Mutating a minibinder against Hfq

The target is the RNA chaperone Hfq from Chromobacterium.

Target sequence: MQNHTQAGQHRFKGHDAVLARAQDAKKEIALRLMDGTYVSGVIVARDRYTISLRAPSKGVWIYYKSAICGFSVAE

Starting binder: NSGELKKVIFKKRIEAKSEEELKEKAKKDMRKIQKKFPDAAIGAFLEEIDKGIADLELSILSKDVKELKKFLRKEFPEVIEEIKEEN

Folding the sequences together gives this model.
């Protein structure tokens, strides 16, 4: 059971509502990527294949959902 | 090593009339790669450097690096000099 902390989740299925709430609330999220690194930002778009984050500095991260191991939402 | 995931960096400059169109161009390139290499992990960073001009960096994690590089050079001939393998 890895859902009680919202960190380190491997799949987006069943968690789309969490991402939608984070997007609506403009909360920063961190994505854990398949190469072991993290990217962070505010969700600006989600489509069938991808999630896009506005970076804190500037620019936009665009990741295929299959490249994401998990995510966390900042409070 | 054989079967080990390797990262390939692919950089180019793109132009469009809007940020939304820039993002769509980036996603179109990502989709072409995903279709050919469905097991690849694909991400991008898109940074607008002037109105309607952006730097696009694609990062592709794949087991099939040799075939991936061959595909990228054929599909995106305008960026031959910026296809690099990183570990």
């Amino acid at each position: 059971m890895q859902n009680h902390t919202q960190a380190g989740q491997h799949r987006f299925k069943g968690h789309d509502a969490v991402l939608a709430r984070a997007q609506d609330a403009k909360k920063e999220i961190a994505l854990r990527l398949m190469d072991g690194t993290y990217v962070s930002g505010v969700i600006v778009a989600r489509d069938r294949y991808t999630i896009s984050l506005r970076a804190p500095s500037k620019g936009v991260w665009i990741y295929y959902k299959s490249a994401i191991c998990g995510f966390s939402v900042a409070e | 090593n054989s079967g080990e995931l390797k990262k390939v960096i692919f950089k180019k400059r793109i132009e469009a009339k809007s940020e939304e169109e820039l993002k769509e161009k980036a996603k179109k390139d990502m989709r072409k790669i995903q279709k050919k290499f469905p097991d690849a992990a694909i991400g991008a960073f898109l940074e607008e450097i002037d109105k309607g001009i952006a730097d696009l960096e694609l990062s592709i994690l794949s087991k099939d690096v040799k075939e991936l590089k061959k595909f990228l050079r054929k599909e995106f001939p305008e960026v031959i000099e910026e296809i690099k393998e990183e570990n």

All structures and outcomes here are computed rather than measured, with each change judged by how a model rates the predicted interface.

What do K27A and F45H do to the starting binder, our initial template? Prediction: the modelled interaction gets much weaker. In the template, K27 on helix 1 forms a salt bridge with target D47 and touches I62, while F45 on strand 2 rests against target G59, V60 and W61. Alanine drops the charge and histidine is more polar, so either could explain why the model cannot place this variant reliably.

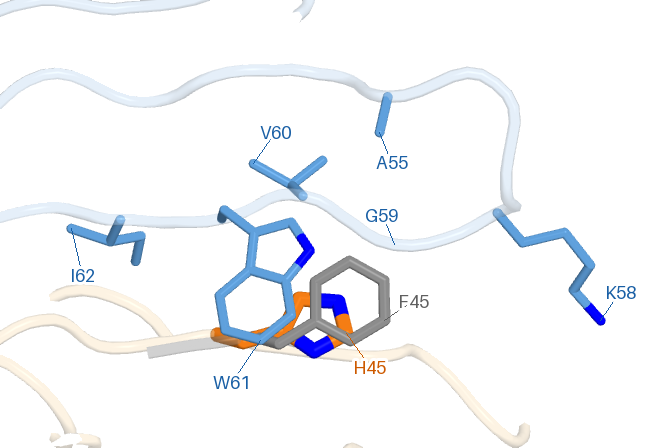
F45H, with the old side chain gray, the new one orange, and target residues including G59, V60 and W61 blue. These views use one predicted model apiece and draw its polar contacts as dashes; the description keeps to bonds found in a majority of the models.

How does the binder fare with E19N and F45L? Prediction: the effect is strongly negative. Neutral asparagine loses the salt bridge between E19, on helix 1, and target R54. The smaller leucine keeps only W61 of the F45 contacts. Binder L46 gains packing on target V60, and binder E47 a hydrogen bond to target S57, apparently without compensating.

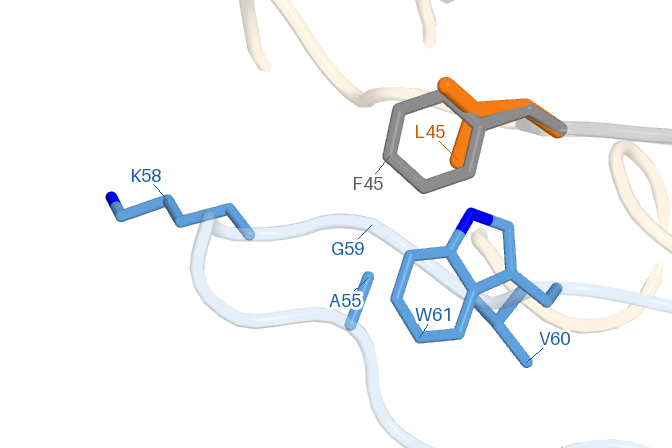
F45L beside target G59, V60 and W61.

What about E15K on strand 1 and D55E on strand 3? Prediction: the modelled interaction weakens. Neither position holds a steady contact with Hfq before or after, so the contacts do not explain the result.

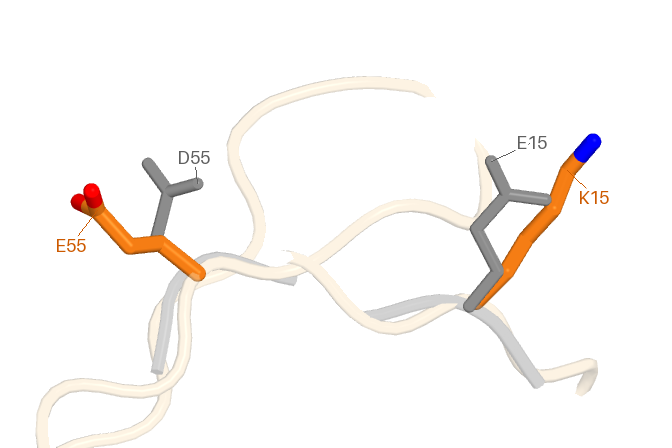
E15K and D55E, with no target residue close enough to draw.

What happens with K7E and E48M? Prediction: a large negative effect, with no dependable placement on Hfq. K7, on strand 1, had a salt bridge with target D35, whereas E48, on strand 2, only grazed target K58. Putting an acid opposite D35 is the likelier cause.

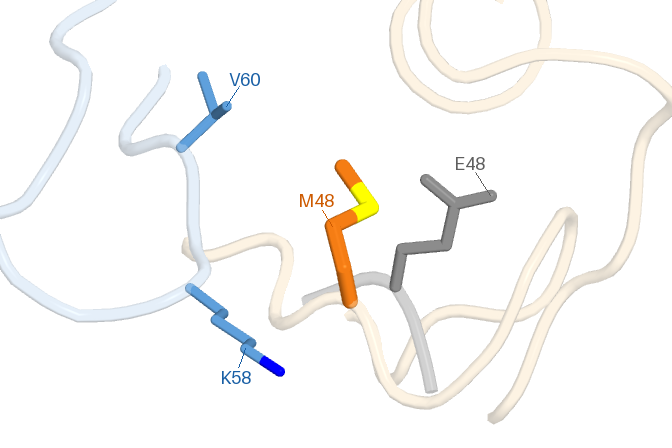
E48M near target K58 and V60.

How does F45L do alongside L46M? Prediction: the modelled interaction gets weaker. Methionine preserves the backbone hydrogen bond from strand 2 to target V60, which needs no particular side chain. L45 again reaches only target W61, suggesting that leucine covers this patch less well than an aromatic ring.

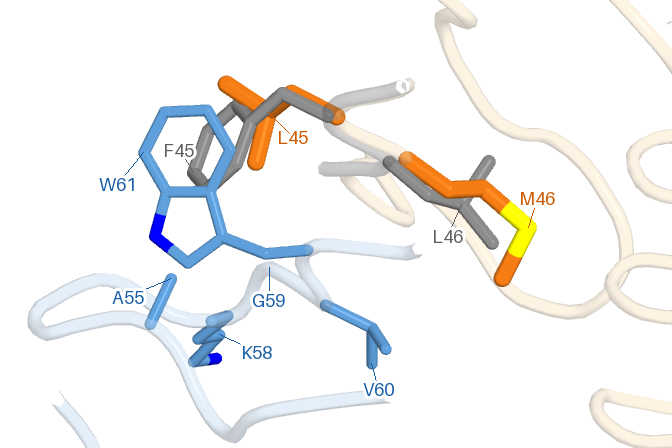
F45L and L46M beside target G59, V60 and W61.

What follows from K7R and A44F? Prediction: the effect is sharply negative, and the binder's position becomes uncertain. Arginine keeps the charge facing target D35. A44, on strand 2, had a backbone hydrogen bond to target I62, and a bulky ring may crowd that pairing, though the mutations are not tested separately.

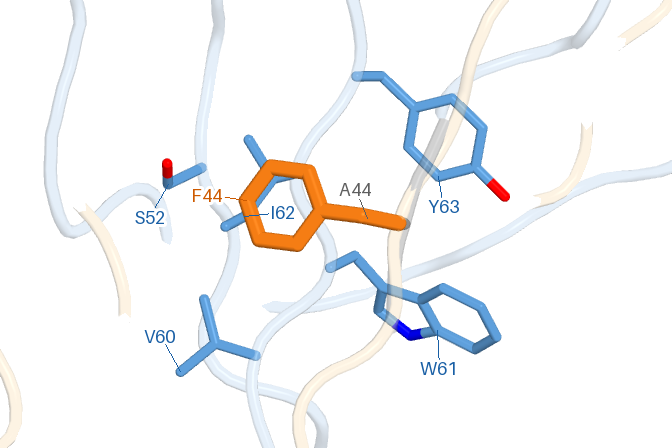
A44F, overlaid on the template's pose, near target S52 and V60 to Y63.

And R31Q with A44V? Prediction: a much weaker modelled interaction. On helix 1, R31 lay against target Y49, while glutamine merely brushes target Y64. V44 keeps the backbone bond and adds packing on target I62, and binder I42 gains contact with Y64. Losing Y49 or crowding the paired strands may outweigh those additions.

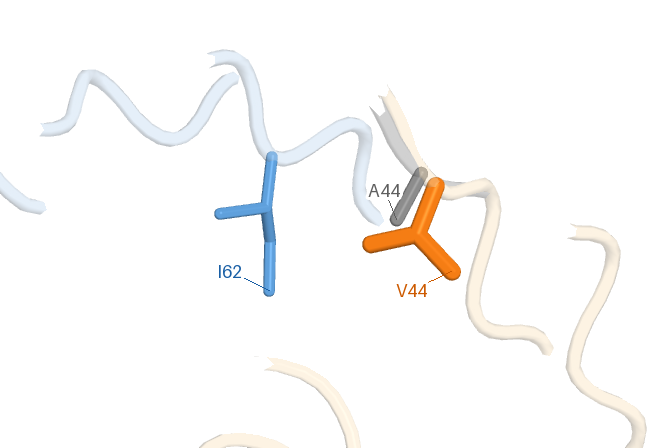
A44V beside target I62.

What do K23V and I42V bring? Prediction: the effect is positive. K23, on helix 1, hardly reached target V60 and I62, but valine settles against I62, plausibly a better nonpolar match. On strand 2, V42 retains the backbone hydrogen bond to target Y64. The credit cannot be divided, and both mutations enter the template.

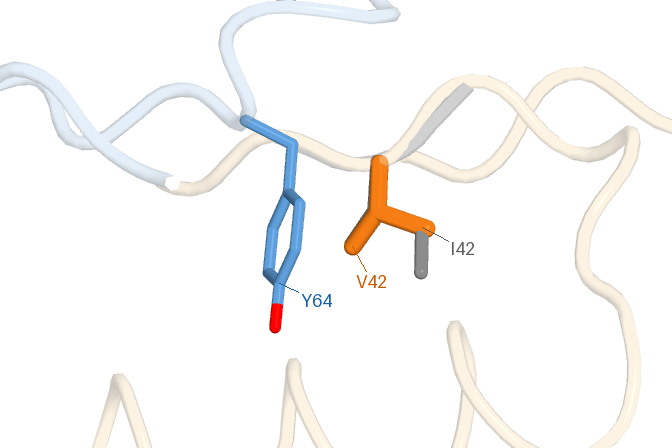
I42V beside target Y64.

How does this template respond to K27L and A44V? Prediction: the modelled interaction weakens greatly. L27 touches target T50 but gives up the D47 salt bridge and the I62 contact. V44 holds its backbone bond, and binder M30 picks up target Y63. The missing charge and the larger residue at 44 are both suspects.

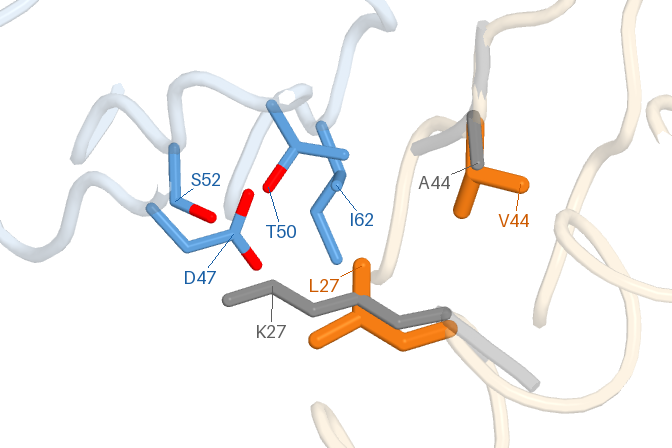
K27L and A44V with target D47, T50, S52 and I62.

What comes of K7E with F45P? Prediction: a heavily negative effect, leaving no trustworthy model of the complex. Glutamate probably repels target D35. Proline removes the aromatic ring lying on target G59 to W61 and, lacking a backbone NH, suits a strand poorly.

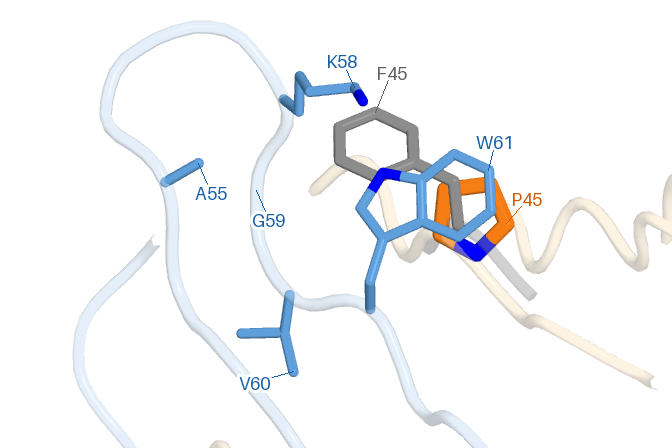
F45P near target G59, V60 and W61.

What if the mutations are G43A and F45Y? Prediction: the modelled interaction is far weaker. Tyrosine retains the F45 contacts and adds a hydrogen bond to target S57. G43, on strand 2, only skimmed target I62 and Y63, while alanine sits against Y63. The contacts show no obvious defect, though even a methyl group may be too much here.

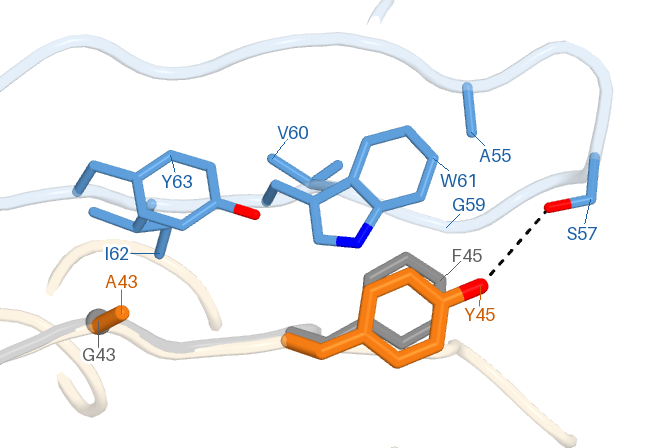
F45Y and G43A with target S57 and G59 to Y63.

Where do V42F and L61H lead? Prediction: the effect is very negative. F42 leans on target Y64 but loses the backbone bond to it. On strand 3, H61 hydrogen bonds to target D35 but abandons leucine's contact with M34. The binder's K7 also loses its salt bridge, and its A41 leaves target M34, suggesting this whole end of the interface is disturbed.

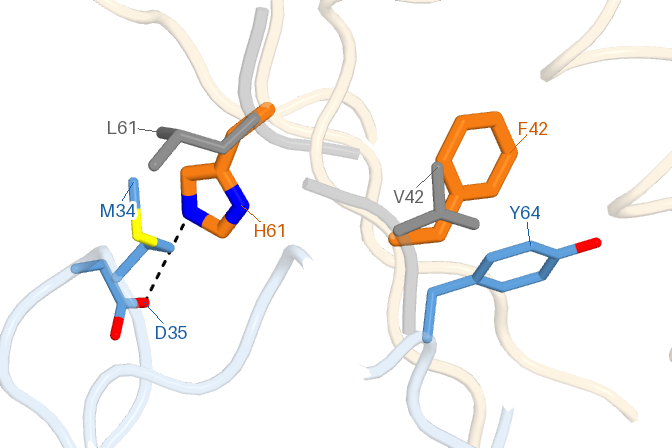
V42F and L61H with target M34, D35 and Y64.

What is the effect of Q34K and E78D? Prediction: the modelled interaction gets stronger. On helix 1, lysine does what glutamine did in the template, lying against target Y64 and hydrogen bonding to S66. Binder position 78, in a loop, has no steady target contact either way. Binder V42 now packs against Y64, which may help, but neither mutation can be singled out. Both join the template.

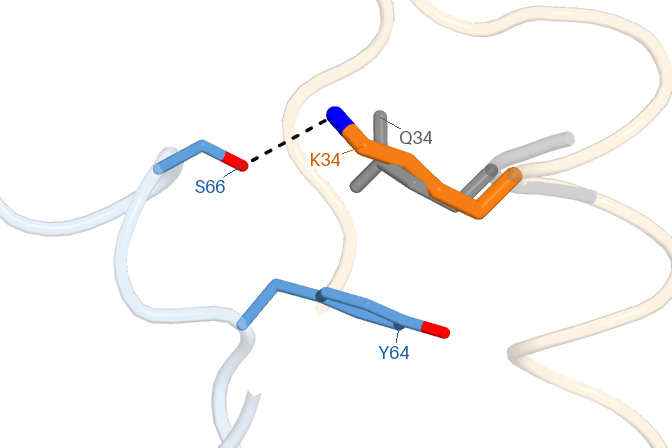
Q34K beside target Y64 and S66.

How about E19K and L46D? Prediction: a large negative effect, with no reliable binding arrangement. Lysine puts a positive charge where E19 paired with target R54. Aspartate, a poor strand former, may unsettle the backbone bond from position 46 to target V60.

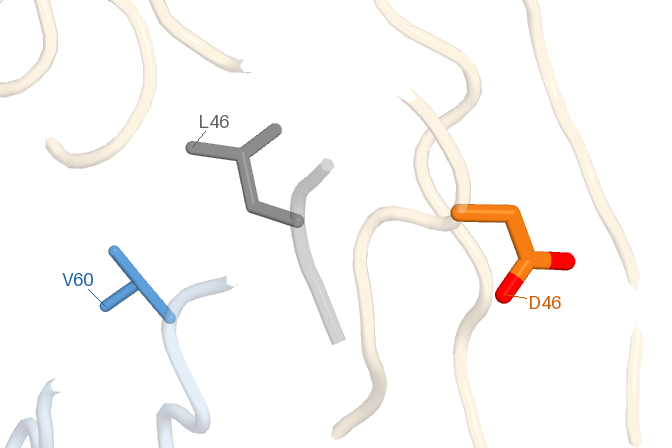
L46D, overlaid on the template's pose, beside target V60.

What do A26G and A40S do? Prediction: the modelled interaction is essentially unchanged. Glycine on helix 1 loses a faint contact with target I62, and loop position 40 stays at the fringe of target S66. Both positions seem peripheral, and the template stays as it is.

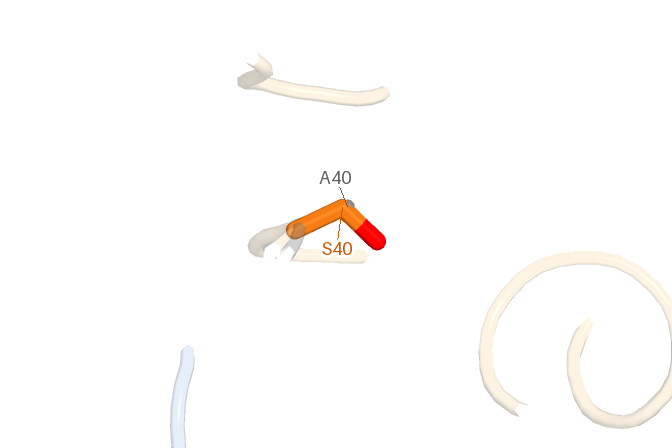
A40S, with no target residue close enough to draw.

What results from A44H and F45L? Prediction: the effect is strongly negative, and the model finds no convincing placement. Histidine adds bulk where alanine paired with target I62, while leucine removes the ring from target G59 to W61. Both changes probably strain the same stretch of strand 2.

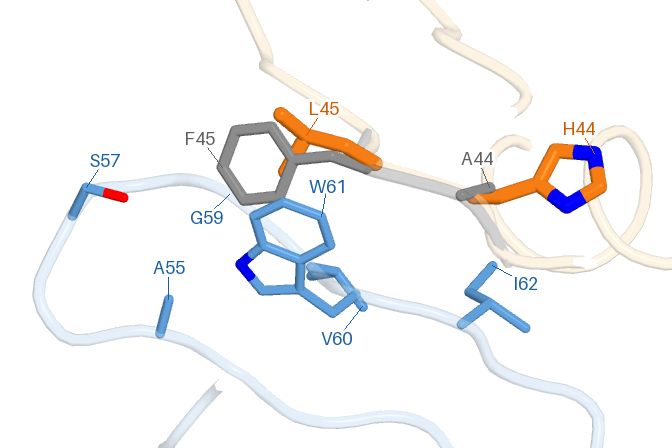
F45L and A44H near target S57 and G59 to I62.

The best design carries K23V, Q34K, I42V and E78D. Its interface is modelled with confidence, and its predicted interaction is much stronger than that of the starting binder.

Final binder: NSGELKKVIFKKRIEAKSEEELVEKAKKDMRKIKKKFPDAAVGAFLEEIDKGIADLELSILSKDVKELKKFLRKEFPDVIEEIKEEN

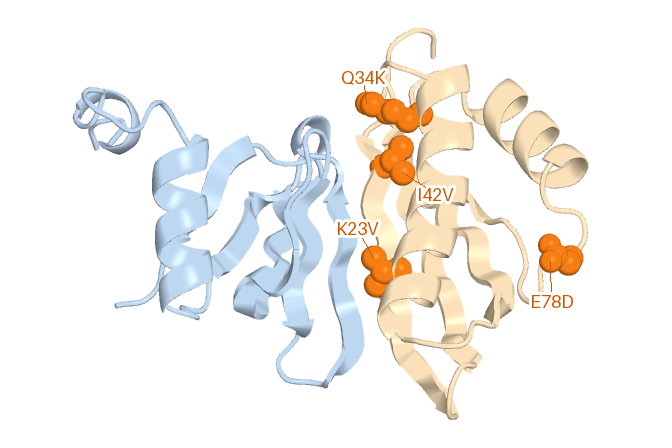
The final complex, with Hfq pale blue, the binder pale orange and the mutated side chains as orange spheres.

For this target, the predictions favor a binder strand that pairs through its backbone at positions 42, 44 and 46 with Hfq's Y64, I62 and V60. They favor valine at 42, glycine at 43, alanine at 44, leucine at 46, and phenylalanine at 45 to cover the target's G59 to W61.

Around that strand, the favored design has nonpolar V23 and M30 against target I62, K34 at target Y64 and S66, and A41 and L61 against target M34. Opposite charges complete it: binder K7 with target D35, E19 with R54, and K27 with D47.

Since every mutation was tested with a partner, individual causes remain inferences. Still, the predictions argue against enlarging positions 42 to 44, replacing F45, putting polar residues at 46 or 61, and removing or reversing the paired charges.